Computed effects of sequence edits in a nanobody directed at UPF0310 protein UAY_01321

The target is UPF0310 protein UAY_01321, a protein from Bacilli.

Target sequence: MNYWIGVASKDHVELGVTGGFSQLCHGKSAPLNKMKKGDWLIYYAPKQRLKSKEPCQKFIALGQVLPGDTYSVEMAPGFVPFRKNIDFLKNIKPVPLQAVSDFPLWQEYRSRLRFGHFQIPKELFDFITSGMKEA

Starting nanobody, numbered sequentially from its first residue: QVQLVETGGGSVQAGDSLTLSCAASERLSDSFIVGWYRQVPGKEREPVAALFLLSDETNYADSVEGRFTISRDNAKNTMYLRMSSLKPEDTAVYYCAAIYYTSTSGEYDYWGQGTQVTVSS

Computed backbone of the complex, before any changes:
């Protein structure tokens, strides 16, 4: 069982949550293929909207990878993004980056946000998600 | 329910430019992809252009890339297809259409009634 962070603007994350899927790294299949059934995904949103500079800087979604292979959908001419189905938890609380920034283990992983998708250890996952599950 | 209405079709000469408009009955949220399709009688409807409202990213069919531009005016709830360097083979009925980004089928949910474009040599 592995634990992952994915990076997308808040509005893009919310579309995936509504649709019950993850689409990562400009619709590529490779990051999705690394995730297996039962793995966990946390979404980090650096900004509110894909088209704006308005910051978000929060961990805003949490879900578990569902059974099934990575699949694609032709949405437009020449646009065939890959997706993986995720069971997103309801009623989670967003966790601001500031709440995580002082955690020692985070210092080793923070630079990886630029990759858009990366694996994290269980200890870091548990720290971030403890704040998301507090209603 | 969203209603789409195309205008701006007509007859022009090869090499001319023409701009089509697609008015939506309500503001389309960023969760939509909007597009233009065209159909020649006796043939299947083919995709021409698409605009991803979330990202403003655009996609074009190979036959029109570099000549056609899709855009929108949010204040008027209107999408445009600017067609330049028109060719006789661009003659068709042009439809605007919209689909939710979350669709799993890729089948467009809303269609206009179409507007005729005729390009004479």
């Amino acid at each position: 069982m592995n634990y992952w962070i994915g990076v997308a603007s808040k509005d893009h994350v919310e579309l995936g949550v509504t649709g019950g899927f993850s689409q990562l790294c400009h619709g590529k299949s490779a990051p999705l293929n690394k995730m297996k059934k039962g793995d966990w995904l946390i979404y980090y949103a650096p900004k509110q909207r894909l088209k704006s500079k308005e910051p978000c800087q929060k961990f805003i979604a949490l879900g578990q990878v569902l059974p099934g292979d990575t699949y694609s959908v032709e949405m437009a001419p020449g646009f065939v993004p890959f997706r993986k189905n995720i069971d997103f938890l309801k009623n989670i609380k967003p966790v601001p980056l500031q709440a995580v920034s002082d955690f020692p283990l985070w210092q080793e992983y923070r630079s990886r946000l630029r990759f858009g998708h990366f694996q994290i250890p269980k200890e870091l996952f548990d720290f971030i998600t403890s704040g998301m599950k507090e209603a | 329910q969203v209603q789409l209405v195309e205008t701006g079709g007509g007859s022009v000469q090869a090499g001319d430019s023409l701009t089509l408009s697609c008015a939506a009955s309500e503001r389309l949220s960023d969760s939509f992809i909007v597009g233009w399709y065209r159909q020649v009688p006796g043939k299947e409807r083919e995709p021409v252009a698409a605009l991803f409202l979330l990202s403003d990213e655009t996609n074009y069919a190979d036959s029109v890339e570099g000549r056609f531009t899709i855009s929108r005016d949010n204040a008027k709830n209107t999408m445009y297809l600017r067609m330049s360097s028109l060719k006789p083979e661009d003659t068709a009925v042009y439809y605007c259409a919209a689909i939710y980004y979350t669709s799993t089928s890729g089948e467009y949910d809303y269609w206009g009634q179409g507007t005729q474009v005729t390009v004479s040599s």

The structures and binding outcomes described here are all computed by structure prediction; none has been measured.

The first step makes the edit Ser29Asp in CDR1 of the starting nanobody, which serves as the initial reference, the best design so far. Ser29 has no steady contact with the target. Introducing Ser29Asp is predicted to lower binding to the target, so the reference is unchanged. The new aspartate is not placed with confidence, and the contacts offer no explanation for the loss.

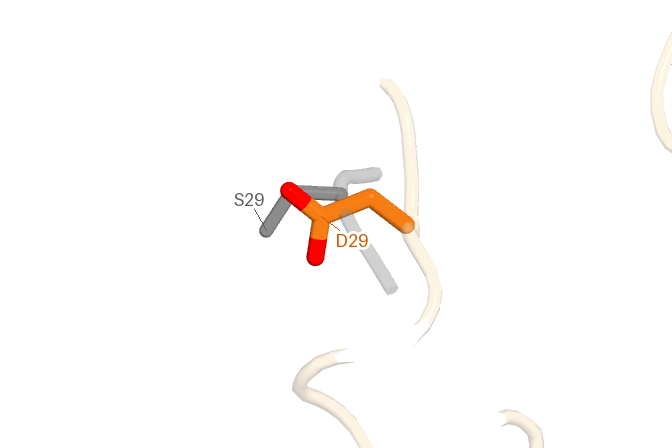
Close-up of Ser29Asp, with the old side chain in gray and the new one in orange; no target residue is close enough to be drawn in blue. Only one of the repeated predictions is pictured each time, with dashes for its possible hydrogen bonds; only those that persist from model to model count as bonds in the text.

The next step tests Tyr100Arg in CDR3. Tyr100 only grazes the target's Met75. The binder bearing Tyr100Arg is predicted to outperform the reference, and it becomes the new reference. Arg100 touches Met75 as lightly as the tyrosine did. Elsewhere, the binder's Ser31 now packs against target Leu15 and its Tyr101 against target Gln23. These shifts may contribute, but the contacts of residue 100 itself do not explain the gain.

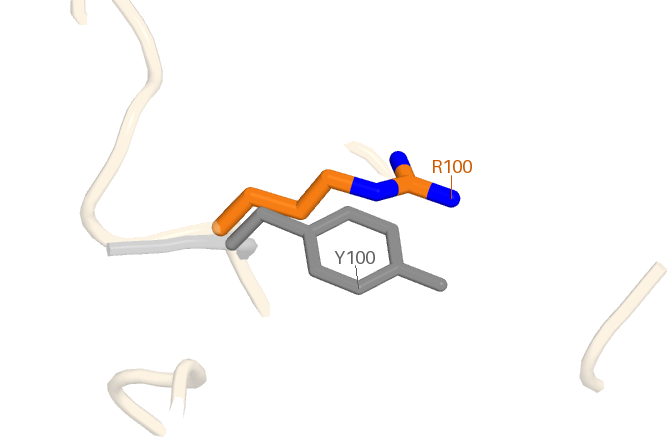
Close-up of Tyr100Arg, with no target residue close enough to be drawn.

Ser103Lys also falls in CDR3. The backbone of Ser103 hydrogen-bonds to the target's Arg83. Incorporating Ser103Lys is predicted to reduce affinity, and the reference stays in place. The lysine has no reliably modelled position. One plausible cost is electrostatic, since the edit brings a second positive charge into the neighborhood of Arg83.

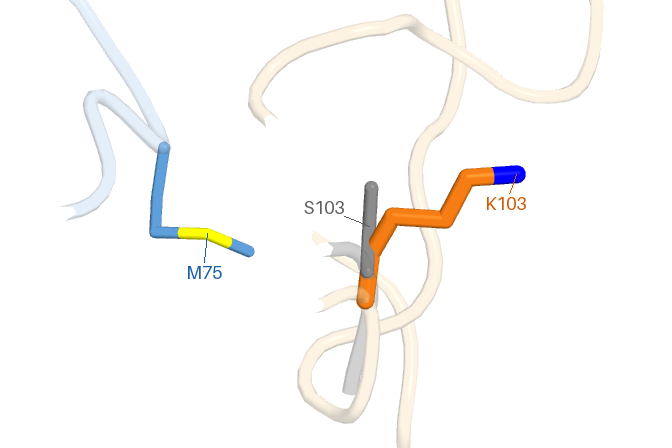
Close-up of Ser103Lys, with target residue Met75 drawn.

Leu54Ser changes a CDR2 residue whose side chain packs against target residues Asp11, His12, Leu15 and Leu50. The binder with Leu54Ser should, by prediction, bind the target far less avidly than the reference, which is retained. The serine settles into no dependable pose. The likely reason is lost nonpolar surface: serine is shorter and more polar than leucine, and offers little to Leu15 and Leu50.

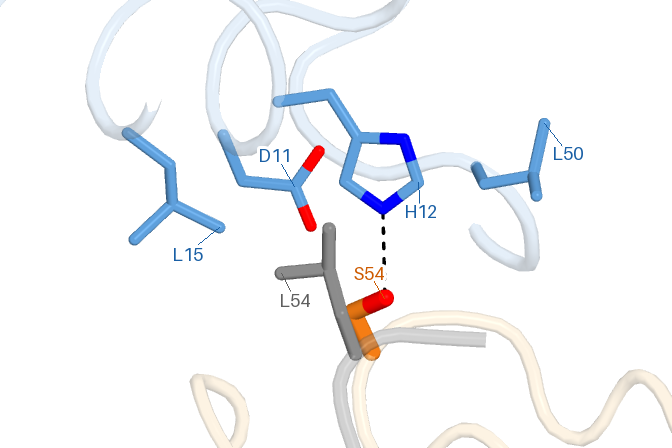
Close-up of Leu54Ser, with target residues Asp11, His12, Leu15 and Leu50 drawn.

Ala50Asn, also in CDR2, replaces a small side chain that makes only slight contact with the target's Ala76. Under Ala50Asn, predicted affinity for the target goes down, and the reference does not change. The position of the asparagine is uncertain. A larger, polar side chain is probably less welcome than alanine beside the nonpolar Ala76.

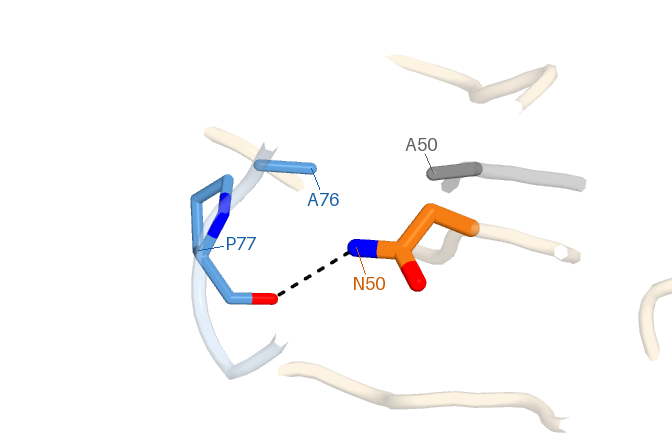
Close-up of Ala50Asn, with target residues Ala76 and Pro77 drawn.

Leu54Lys returns to position 54, where the reference leucine still packs against Asp11, His12, Leu15 and Leu50 of the target. Introducing Leu54Lys is predicted to lower binding to the target, leaving the reference as it was. No firm placement emerges for the lysine. Its charged end is probably a poor substitute for leucine's wholly nonpolar side chain next to Leu15 and Leu50.

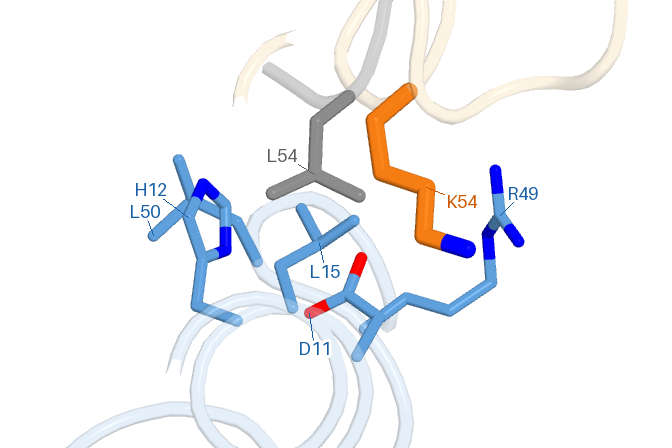
Close-up of Leu54Lys, with target residues Asp11, His12, Leu15, Arg49 and Leu50 drawn.

Thr104Trp alters a CDR3 residue that lightly touches the target's Val73. The binder bearing Thr104Trp is predicted to underperform the reference by a wide margin, and is not carried forward. The tryptophan cannot be located with confidence. Its broad, mostly nonpolar ring system may simply be hard to accommodate here, though the contacts do not show this directly.

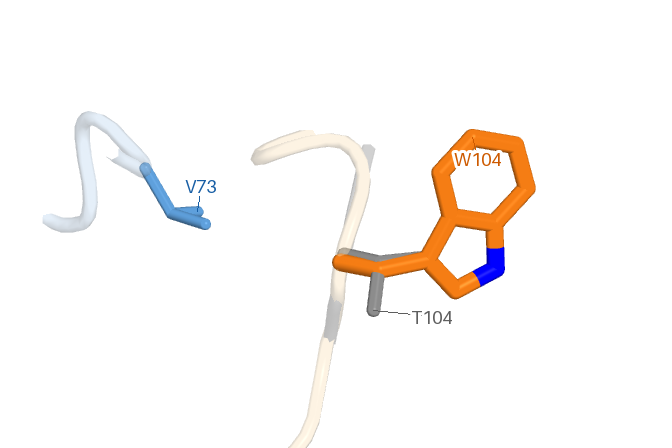
Close-up of Thr104Trp, with target residue Val73 drawn.

Two edits come together in the next step: Ser31Tyr in CDR1 and Leu54Tyr in CDR2. Ser31 packs against the target's Leu15, while Leu54 keeps its contacts with Asp11, His12, Leu15 and Leu50. Incorporating Ser31Tyr and Leu54Tyr is predicted to reduce affinity, and the reference stands. Neither tyrosine is confidently positioned. Two bulky rings may crowd the surface around Leu15, but this pair cannot show which edit does the harm.

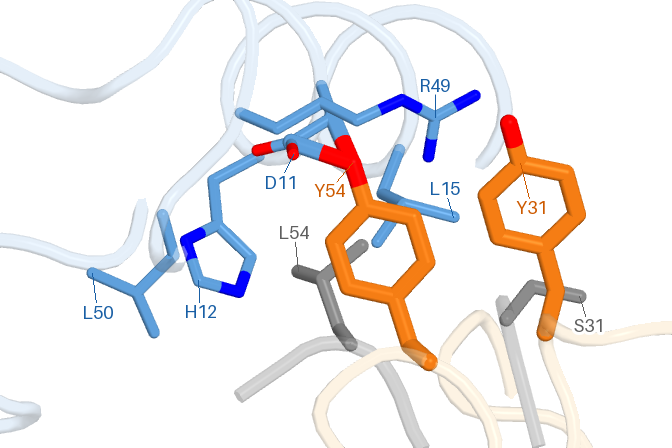
Close-up of Leu54Tyr and Ser31Tyr, with target residues Asp11, His12, Leu15, Arg49 and Leu50 drawn.

Ser31Ala takes position 31 on its own, removing the hydroxyl from the serine that packs against target Leu15. The binder with Ser31Ala should, by prediction, bind the target about as avidly as the reference, which is kept. Ala31 touches Leu15 only lightly, while the binder's Tyr101 gains packing against target Phe21. The serine hydroxyl therefore appears dispensable.

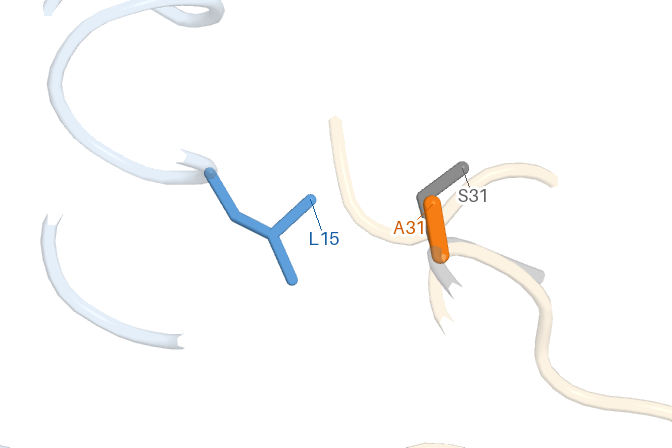
Close-up of Ser31Ala, with target residue Leu15 drawn.

Thr104Arg revisits CDR3 position 104, where the threonine has only a slight contact with target Val73. Under Thr104Arg, predicted affinity for the target goes up, and this binder becomes the reference. The arginine side chain hydrogen-bonds to the backbone of Gly19 and to Tyr71 and Asn85. Around it, the binder's Ala50 and Glu57 gain packing against target Phe79, which Tyr101 gives up, and Tyr108 packs against Met75. The likeliest reason for the gain is that a long, polar side chain can satisfy several hydrogen-bonding partners here.

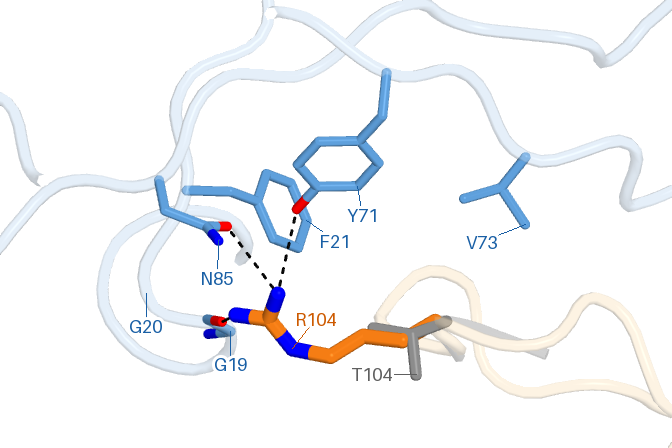
Close-up of Thr104Arg, with target residues Gly19, Gly20, Phe21, Tyr71, Val73 and Asn85 drawn.

Leu54Phe exchanges one nonpolar side chain for another in CDR2. In the current reference, Leu54 packs against target Asp11, His12 and Leu50. Introducing Leu54Phe is predicted to lower binding to the target, so the reference remains. Phe54 packs against His12 and Leu15 but loses Asp11 and Leu50. The backbone bond from the binder's Leu53 to Lys51 disappears, as does the packing of Ile33 and Ala50 on Phe79, despite new contacts from Ala50, Phe52 and Asn59 to Ala76 or Pro77. The larger aromatic ring probably fits less well than leucine.

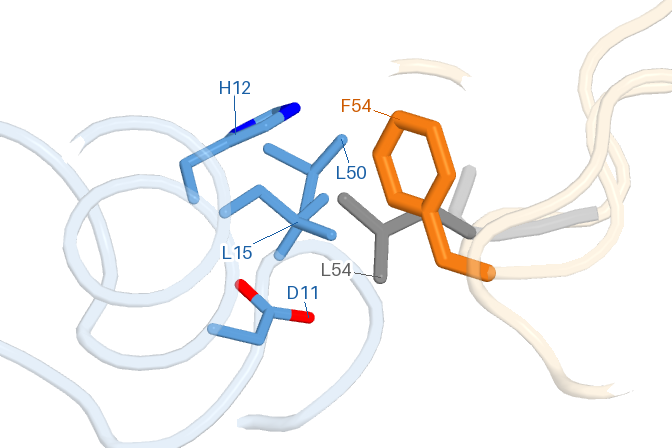
Close-up of Leu54Phe, with target residues Asp11, His12, Leu15 and Leu50 drawn.

The next step combines Asp30Tyr in CDR1 with Tyr108His in CDR3. Asp30 lightly touches the target's Lys51; Tyr108 packs against Met75, and its side chain hydrogen-bonds to that residue's backbone. The binder bearing Asp30Tyr and Tyr108His is predicted to underperform the reference, which is retained. Tyr30 gains packing against Asp11 and Leu15, but His108 has no steady contact with the target. Losing the tyrosine's contacts with Met75 is a likely cost, as is losing a negative charge near Lys51, and the two cannot be separated here.

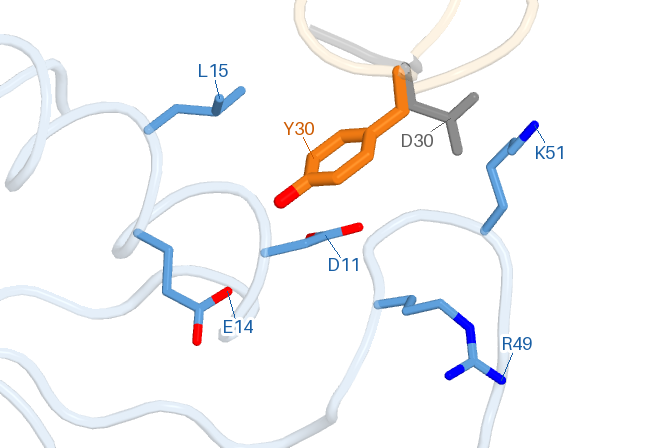
Close-up of Asp30Tyr, with target residues Asp11, Glu14, Leu15, Arg49 and Lys51 drawn.

Phe52Ile and Ser55Asp are made together in CDR2. Phe52 packs against the target's Phe79, and Ser55 against Leu50. Incorporating Phe52Ile and Ser55Asp is predicted to boost affinity, and the pair is carried forward into a new reference. Both new residues keep the packing of the old ones. The side chain of the binder's Asn59 now hydrogen-bonds to the backbone of Pro77, and Tyr101 packs against Phe79, while Ala50 and Glu57 let go of Phe79. Asp55 may also benefit from the positive charge of nearby Lys51, but the gain cannot be assigned to either edit.

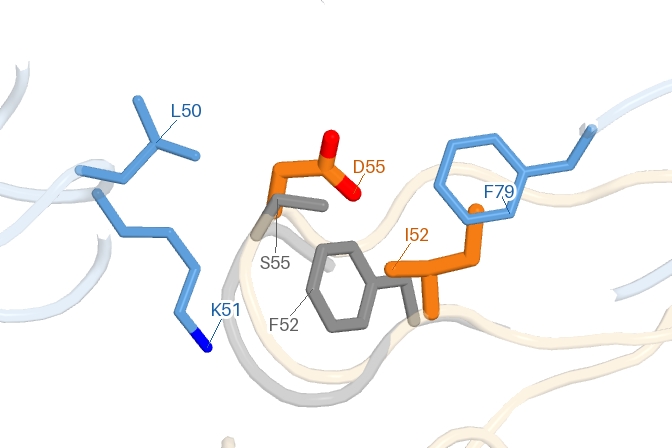
Close-up of Ser55Asp and Phe52Ile, with target residues Leu50, Lys51 and Phe79 drawn.

Ser105Thr makes a small change in CDR3, at a serine that barely reaches the target's Val73. The binder with Ser105Thr should, by prediction, bind the target about as avidly as the reference, which is kept. Thr105 has the same slight contact with Val73. One extra methyl group seems to be tolerated.

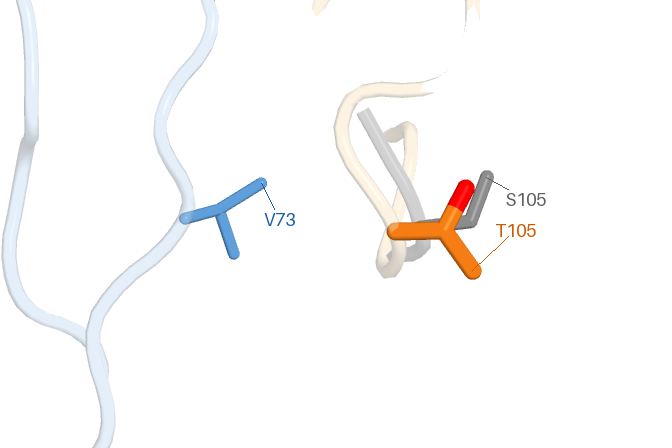
Close-up of Ser105Thr, with target residue Val73 drawn.

Ser105Thr now reappears alongside Tyr108Phe. Ser105 grazes Val73, and the Tyr108 side chain hydrogen-bonds to the backbone of target Met75. Under Ser105Thr and Tyr108Phe, predicted affinity for the target goes down sharply, and the reference is unchanged. Phe108 only brushes Met75 and cannot form the hydrogen bond. Salt bridging from the binder's Asp30 to Lys51 is also lost. Because Ser105Thr alone has little effect, the damage most likely comes from Tyr108Phe and its missing hydroxyl.

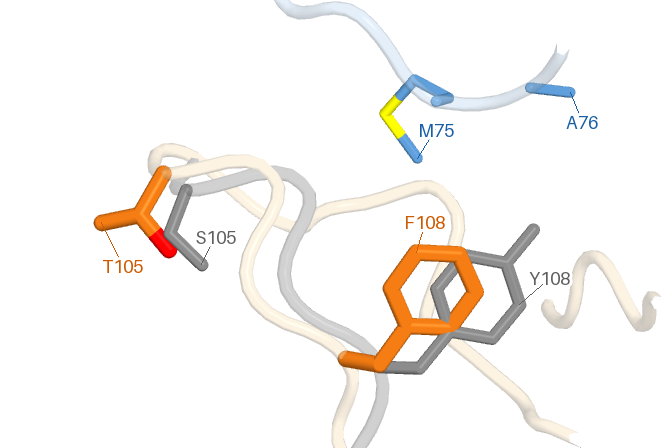
Close-up of Tyr108Phe and Ser105Thr, with target residues Met75 and Ala76 drawn.

Ile99Lys places a charged side chain in CDR3 where the reference isoleucine has no steady contact with the target. Introducing Ile99Lys is predicted to lower binding to the target, and the reference holds. This happens even though Lys99 packs against Met75 and hydrogen-bonds to the backbone of Glu74 and Met75. In exchange, the binder's Tyr108 loses its bond to the Met75 backbone and Ile33 its packing on Phe79. The new bonds probably do not repay those losses.

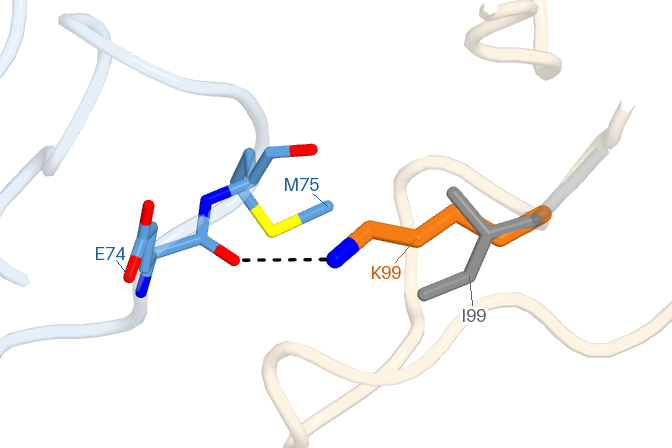
Close-up of Ile99Lys, with target residues Glu74 and Met75 drawn.

Ser105Met puts a longer, nonpolar side chain at the CDR3 serine that lightly touches Val73. The binder bearing Ser105Met is predicted to fall far short of the reference, which stays in place. Met105 still makes only a slight contact with Val73, and the binder's Ala50 gains packing against Ala76. Nothing in these contacts accounts for so large a loss.

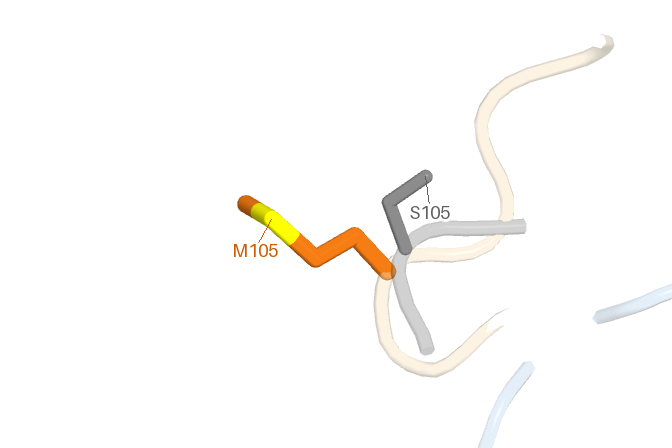
Close-up of Ser105Met, with no target residue close enough to be drawn.

Tyr101Phe removes a single hydroxyl in CDR3. Tyr101 packs against target His12, Leu15, Gln23 and Phe79; its side chain hydrogen-bonds to Gln23 and its backbone to Arg83. Incorporating Tyr101Phe is predicted to reduce affinity, so the reference is retained. Phe101 keeps the backbone bond and most of the packing, but loses its contact with His12 and the bond to Gln23. The missing hydroxyl is the likely reason.

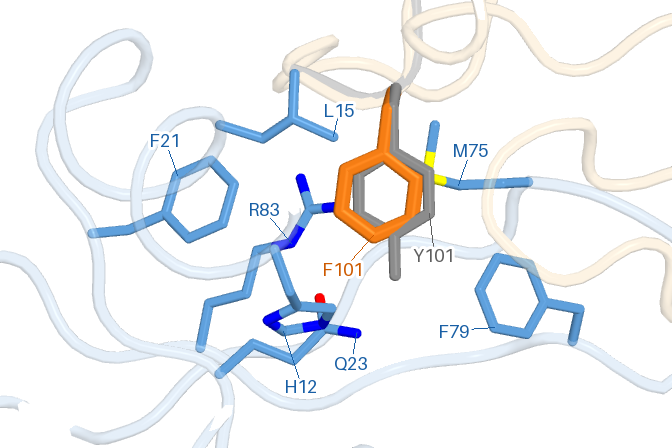
Close-up of Tyr101Phe, with target residues His12, Leu15, Phe21, Gln23, Met75, Phe79 and Arg83 drawn.

The best design overall is therefore the reference carrying Tyr100Arg, Thr104Arg, Phe52Ile and Ser55Asp. It is predicted to bind far better than the starting nanobody, with moderate confidence in its modelled interface.

Final nanobody: QVQLVETGGGSVQAGDSLTLSCAASERLSDSFIVGWYRQVPGKEREPVAALILLDDETNYADSVEGRFTISRDNAKNTMYLRMSSLKPEDTAVYYCAAIRYTSRSGEYDYWGQGTQVTVSS

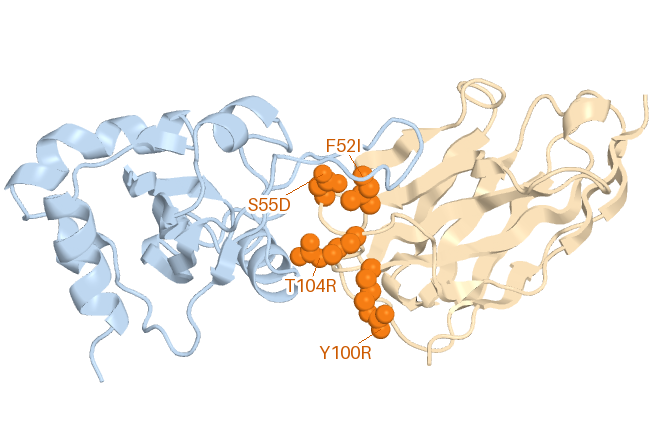
The whole final complex, with the target in pale blue, the binder in pale orange, and the side chains that differ from the start shown as orange spheres.

Taken together, the predictions favor a binder that meets this target with a leucine at position 54, against His12, Leu15 and Leu50. Serine, lysine and phenylalanine all do worse there, as does tyrosine when paired with Ser31Tyr. They also favor tyrosines at 101 and 108, where both the ring and the hydroxyl appear useful: one bonds to Gln23, the other to the backbone of Met75. The evidence at 108 comes from paired edits, but the neutral result for Ser105Thr alone strengthens it. At 104, a long side chain rich in hydrogen-bonding groups suits Gly19, Tyr71 and Asn85; arginine is favored and tryptophan strongly disfavored.

Around the basic Arg49 and Lys51, acidic side chains look suitable. In the final model Asp30 and Asp56 form salt bridges there, although neither has been tested by an edit of its own. Isoleucine at 52 and aspartate at 55 are favored only as a pair. Arginine at 100 is favored for reasons the contacts leave open.

The edits to avoid are a larger polar residue at 50, lysine at 99 or 103, aspartate at 29 and methionine at 105. Small changes at 31 and 105, to alanine and threonine respectively, make little predicted difference.